Mutating a minibinder against a 4VR domain protein

The surface that the binder covered on its target, a 4-vinyl reductase 4VR domain-containing protein from Gammaproteobacteria, consisted of an exposed strand edge, a neighboring helix and the surrounding loops. The structures and binding outcomes described here were all computed, not measured.

Target sequence: MPKKASDIFNETNYVFGSKGDFKDAFPEIQEMSINVTELESLIWMKEQAAHYLTVDYPGGEYIDCTNPSCDGGGFSMGNILRGAVNGKEEEIEKSITCQGAETSGRRCMHAFKVNGSIKYRA

Starting binder, 70 residues: GVGFRSTYTVEVVKETLEDAIDEGWDELYELAGLDPPEDYYDAYKYNFTIEFVRDKDDPYKYTFTLTIIN

The two are predicted to dock like this:
């Protein structure tokens, strides 16, 4: 079975590469409401691949792709949030490529839409 | 350690998003001086994210941005 992005760093993680709470990793974020939608070839949205992220349910550092032929499939949601914090971005709208590769050797063509908002602490 | 962010941007004109992704990755790796990966562990030897935007006026034009955190 192909490994996914989350398998690379996930031994005991419940939060973005940190062994603590999401709040420890992202103390700047008071609230967030983020949808992640996986797109296969950008003409189809898979509802079962949709993720809704909040500070109470932030997921892990990586979000995996659903491509069964993709090794290392997914992307770093942690990098998206770190970038948002660095720029104090209150609204996020980004399209992200999958970082994995198909077992055929071809690049994975799945992509992700990340849309949402972040409220920062004063 | 101290995290540094480096960004690299390329524009790609292709008939399909699939071709654009393939070319965009190759161009970004070359521009950033990164070694192409040999397996999936190797694909994550760099801590990066690749974003893209389709041009509003040219439906075949895509802008890919690589952000590396060191």
């Amino acid at each position: 079975m192909p490994k996914k992005a989350s398998d690379i760093f996930n031994e005991t993680n419940y939060v973005f590469g940190s062994k603590g709470d999401f709040k420890d990793a992202f103390p700047e974020i008071q609230e967030m409401s983020i949808n992640v939608t996986e797109l296969e070839s950008l003409i189809w949205m898979k509802e079962q691949a949709a993720h809704y992220l909040t500070v109470d349910y932030p997921g892990g550092e990586y979000i995996d792709c659903t491509n069964p032929s993709c090794d290392g499939g997914g992307f770093s949601m942690g990098n998206i949030l770190r970038g948002a914090v660095n720029g104090k971005e209150e609204e996020i709208e980004k399209s992200i490529t999958c970082q994995g590769a198909e077992t055929s050797g071809r690049r994975c063509m799945h992509a992700f839409k990340v849309n949402g908002s972040i409220k920062y602490r004063a | 350690g101290v995290g540094f962010r480096s960004t690299y941007t390329v524009e790609v004109v292709k008939e399909t998003l699939e071709d654009a992704i393939d070319e965009g990755w190759d161009e970004l790796y070359e521009l950033a001086g990164l070694d192409p990966p040999e397996d999936y562990y190797d694909a994550y030897k760099y801590n990066f994210t690749i974003e893209f935007v389709r041009d509003k006026d040219d439906p075949y034009k895509y802008t890919f941005t690589l952000t590396i955190i060191n």

At the start, the binder's second strand paired its backbone with target S95 and T97. Its helix lay against target L42, T97, R107 and M109, and its third strand reached target N79. Each step mutated the best design so far, called the reference, and was compared with it.

1. The modeled complex suggested that L17I with E18K, both in the binder's helix, loosened binding. L17 had rested against target L42, whereas isoleucine, which branches nearer the backbone, only grazed S41 and L42. K18 kept the glutamate's contact with target M109 but brought a positive charge beside R106, and binder I21 lost contact with target T97. Either poorer packing or repulsion could have been responsible, and both mutations were dropped.

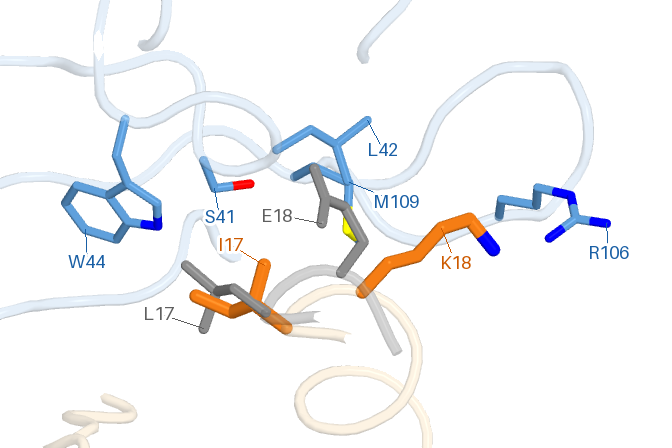
L17I and E18K near target L42, R106 and M109, with old side chains in gray, new ones in orange and target residues in blue. Dashes in these pictures mark polar contacts in a single prediction; the text follows the consensus of the predictions, so the two can differ.

2. The predicted grip of the variant with R5Y and E51W loosened. On the first strand, Y5 settled against target R82, G83 and N86, which the arginine had only brushed. On the second, W51 still lay against target K94 and I96 but could not form the glutamate's salt bridge with K94. The added packing apparently did not make up for that charge pair, and the starting design remained the reference.

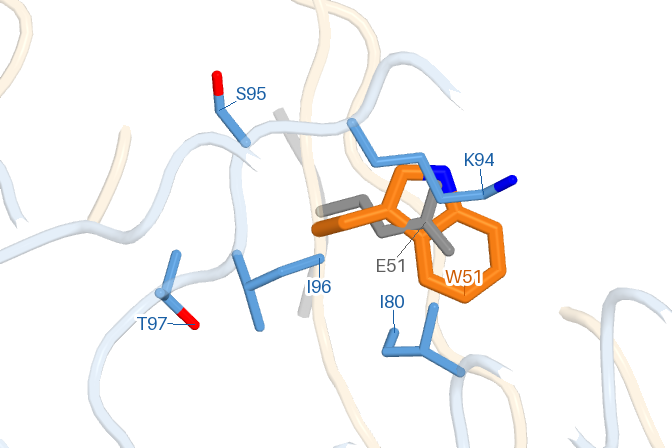
E51W beside target K94, S95 and I96.

3. Given I50V and I69E, the binder was expected to bind better. V50, on the second strand, preserved the backbone hydrogen bonds to target T97. On the third strand, E69 kept the isoleucine's contact with target N79 and added a salt bridge to R82, despite lying near the like-charged E61. Binder R5 gained a hydrogen bond to the target's N79 backbone, while binder D22 and D26 lost their salt bridges to target R107. The new charge pair was a plausible cause, though neither mutation was tested alone. Both entered the reference.

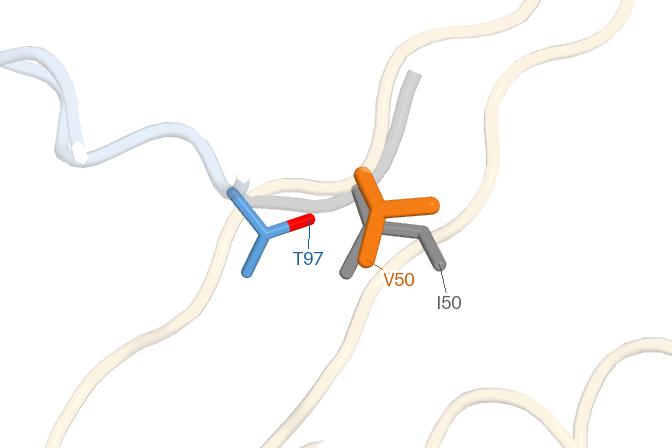
I50V beside target T97.

4. The binder bearing D42N and T49I was predicted to engage the target more tightly than the reference. Loop position 42 made no lasting contact before or after. On the second strand, I49 gave up the threonine's hydrogen bond to target N79 but still lay against S76, N79 and I80, a patch that may suit a larger nonpolar side chain. The salt bridges to target R107 returned, and binder N47 gained a hydrogen bond to target S76, although binder Y40 and Y41 lost contacts. Both mutations were carried forward.

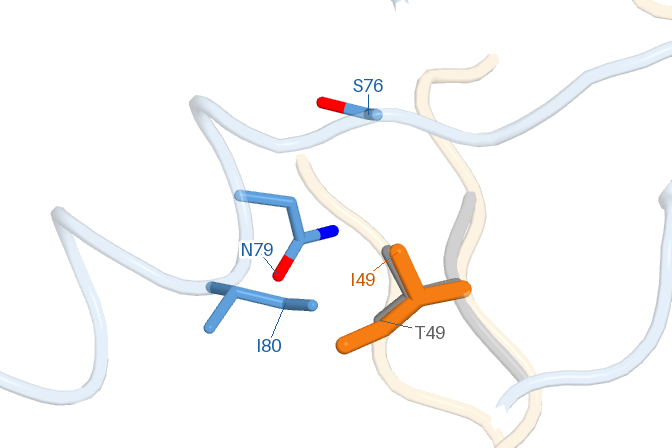
T49I among target S76, N79 and I80.

5. Set against the reference, W25K was computed to bind far worse. The helix tryptophan had hydrogen-bonded to target T97 and lain against Q99 and R107, whereas the lysine variant could not be placed reliably on the target. This single mutation probably did harm by removing a broad ring and putting a positive charge near R107. W25 was retained.

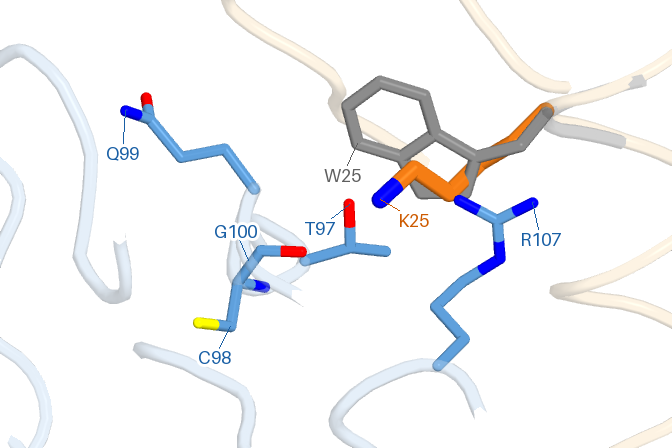
W25K laid onto the earlier design's pose, with target T97, Q99 and R107.

6. Modeling suggested that Y44F with T67F greatly loosened binding. In the reference, loop residue Y44 touched target I8, and T67 on the third strand made a backbone hydrogen bond to target N79. No dependable binding arrangement emerged for the variant. Phenylalanine could in principle have kept both contacts, so they did not explain the loss, and the pair was discarded.

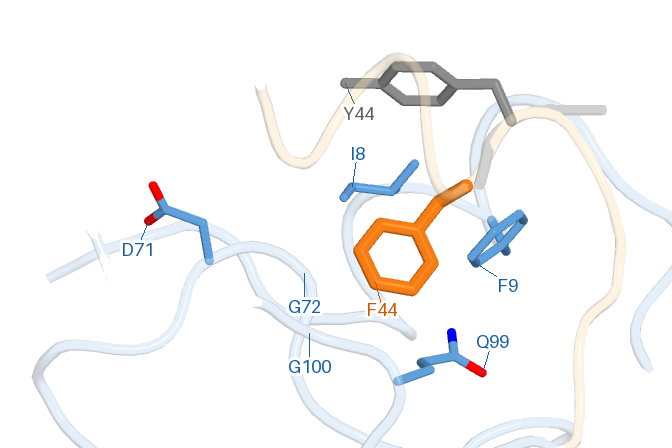
Y44F near target I8, F9, G72 and Q99.

7. The modeled grip of the G1W variant neither tightened nor loosened appreciably. The terminal glycine had no persistent partner, while tryptophan leaned on target R82, and binder Y44 gained contacts with target F9 and G72. Packing at a presumably mobile chain end may have been worth little. The reference kept G1.

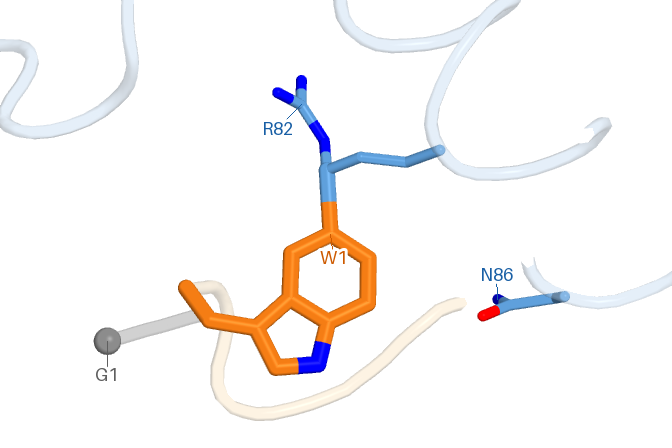
G1W beside target R82 and N86.

8. With I21T and A43S, the binder was expected to bind far worse. Helix residue I21 had packed against target M109, and loop residue A43 against target F9. Both mutations put hydroxyl groups at nonpolar contacts, which may be why the variant found no convincing position on the target. Their effects could not be separated, and neither was kept.

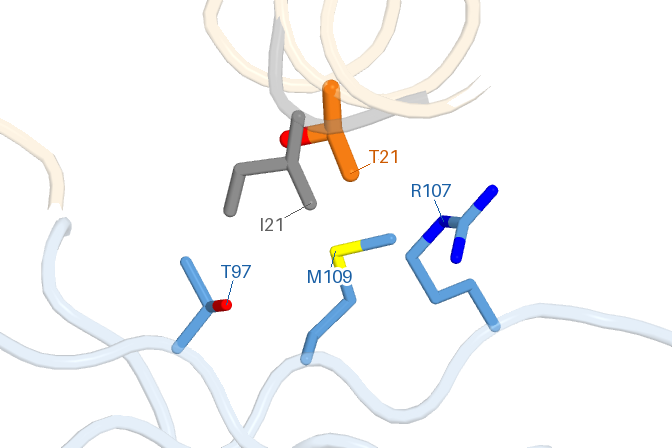
I21T superimposed on the earlier design's pose, with target T97, R107 and M109.

9. The binder bearing F64Y and T67S, both on the third strand, was predicted to engage the target much less tightly. F64 had only skimmed target T97, and T67 had made a backbone hydrogen bond to target N79. The variant's placement was uncertain, and these modest contacts offered little explanation. An added hydroxyl at 64 or lost branching at 67 might have unsettled the binder's own fold. The reference stood.

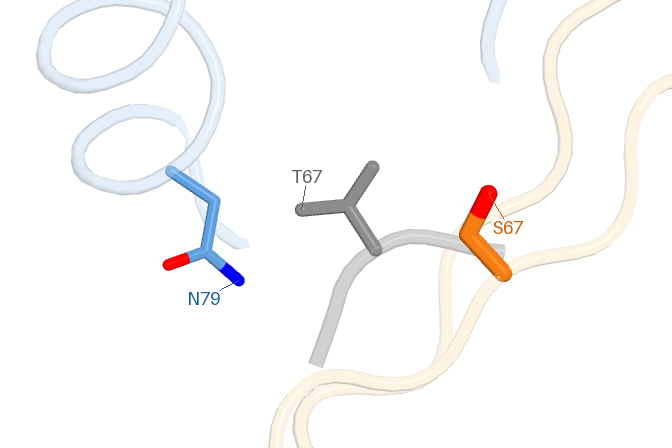
T67S beside target N79.

10. For E51I with E69Y, predicted binding fell far below the reference. The two strand glutamates had formed salt bridges with target K94 and R82, respectively, and neither replacement carried a charge. No trustworthy complex was obtained, consistent with a need for at least one of these pairs. Both glutamates stayed.

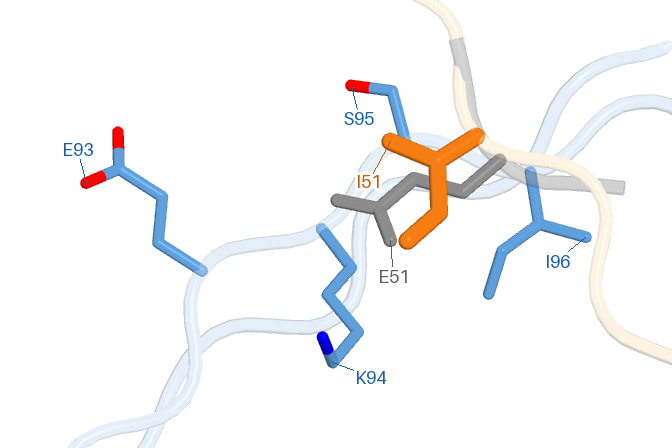
E51I beside target E93, K94, S95 and I96.

11. The modeled complex indicated that A43F with E69H sharply weakened binding. In the loop, the bulky F43 lay against target Q99 instead of the alanine's partner, F9. H69 lost the salt bridge and scarcely reached target N79 and R82, and binder R5 lost its hydrogen bonds to N79. A weaker hold on the target helix was a likely contributor, though the loop change may also have mattered. Neither mutation was adopted.

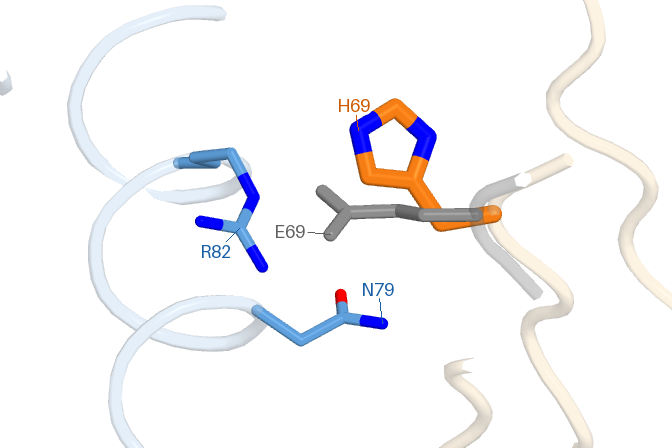
E69H beside target N79 and R82.

12. The predicted grip of the variant with L17S and D22E loosened greatly. These helix positions had supplied packing against target L42 and a salt bridge to target R107, and the variant had no well-defined bound position. Since glutamate preserved the charge while serine removed most of a nonpolar side chain, L17S was the likelier cause, although it was not isolated. Both were dropped.

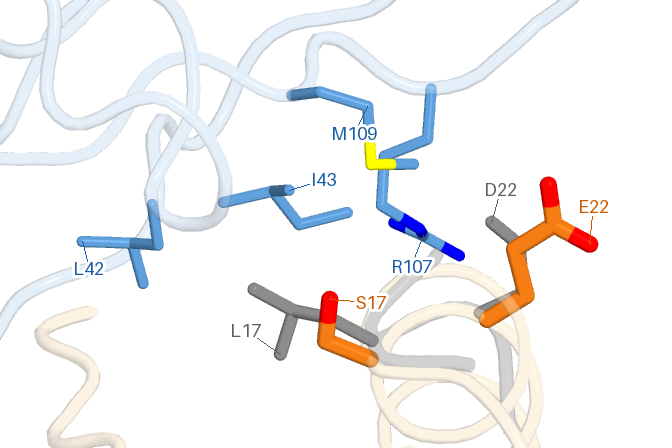
L17S and D22E laid onto the earlier design's pose, with target L42, I43, R107 and M109.

13. Given G1D and V50L, the binder was expected to bind much worse. D1 just brushed target F16, where glycine had made no steady contact. L50 kept the backbone pairing with target T97 and added packing there, but binder I21, W25 and N47 lost contacts with target M109, Q99 and N79, respectively. Leucine favors strands less than valine or isoleucine, and its shape may have displaced neighboring side chains, though a role for D1 was not excluded. The reference was unchanged.

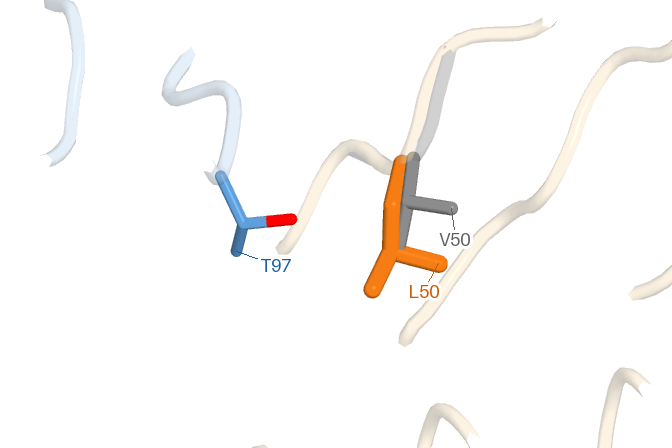
V50L beside target T97.

14. The binder bearing E51Q was predicted to engage the target far less tightly. Glutamine has nearly the shape of glutamate but lacks the charge that paired with target K94, and the variant could not be positioned with confidence. Together with the losses that accompanied tryptophan and isoleucine here, this single mutation pointed to the negative charge as the important feature. E51 was retained.

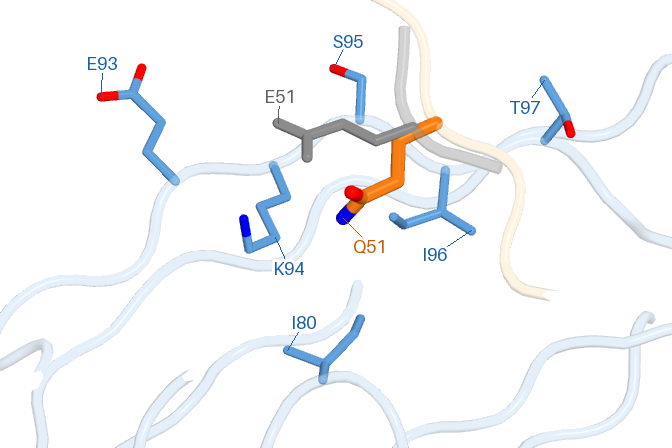
E51Q superimposed on the earlier design's pose, with target K94, S95 and I96.

15. Compared with the reference, F64S with N70W was computed to bind far worse. On the third strand, F64 had made only glancing contact with target T97, and N70 had no stable partner. Those contacts did not explain why the variant lacked a reliable complex. Both replacements of F64 had now accompanied large losses, suggesting a structural role, but each came with a second mutation. The pair was discarded.

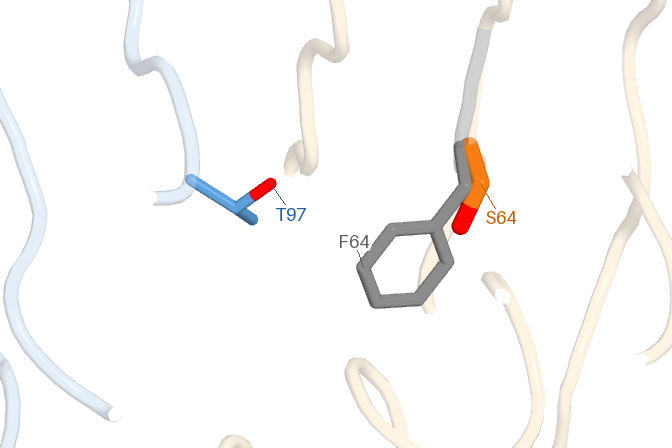
F64S laid onto the earlier design's pose, with target T97.

16. The modeled complex suggested that Y29F tightened binding. Neither tyrosine nor phenylalanine at this helix position made sustained contact with the target, but binder F48 gained packing against target Q99. Removing the hydroxyl may have adjusted how the helix sat against the binder's own strands, benefiting the interface indirectly. The mutation was kept.

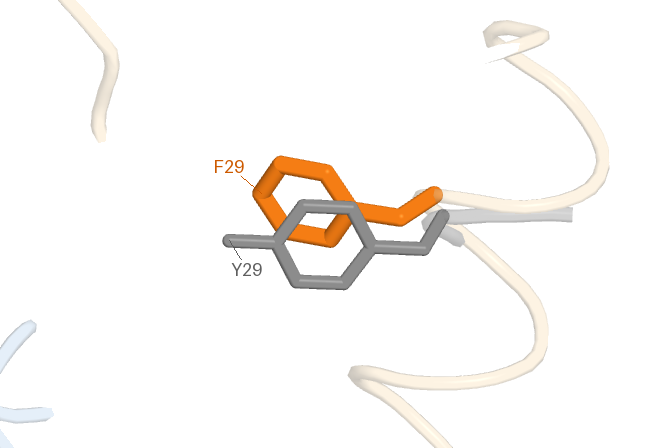
Y29F, with no target residue close enough to be drawn.

The best design combined Y29F, D42N, T49I, I50V and I69E, and it was predicted to bind far better than the starting design.

Final sequence: GVGFRSTYTVEVVKETLEDAIDEGWDELFELAGLDPPEDYYNAYKYNFIVEFVRDKDDPYKYTFTLTIEN

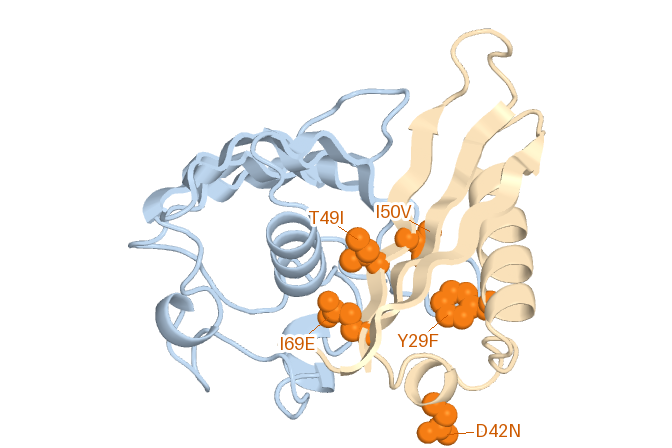
The whole final complex, with the target in pale blue, the binder in pale orange and side chains that differ from the start as orange spheres.

The predictions favored a binder that paired a strand with target S95 and T97 through V50 and F52, with nonpolar I49 against the target helix and polar N47 and R5 hydrogen-bonding to target N79. They favored acidic side chains at binder positions 51 and 69, facing target K94 and R82, with the clearest evidence at 51. On the binder's helix, they favored tryptophan at 25 against target T97, Q99 and R107, phenylalanine at 29 behind the interface and, on evidence from paired mutations only, nonpolar L17 and I21 against target L42 and M109. The changes to avoid, by these predictions, were neutralizing the two glutamates, placing positive charge near target R106 or R107, making the nonpolar contacts polar and, less certainly, replacing F64 or putting leucine at 50.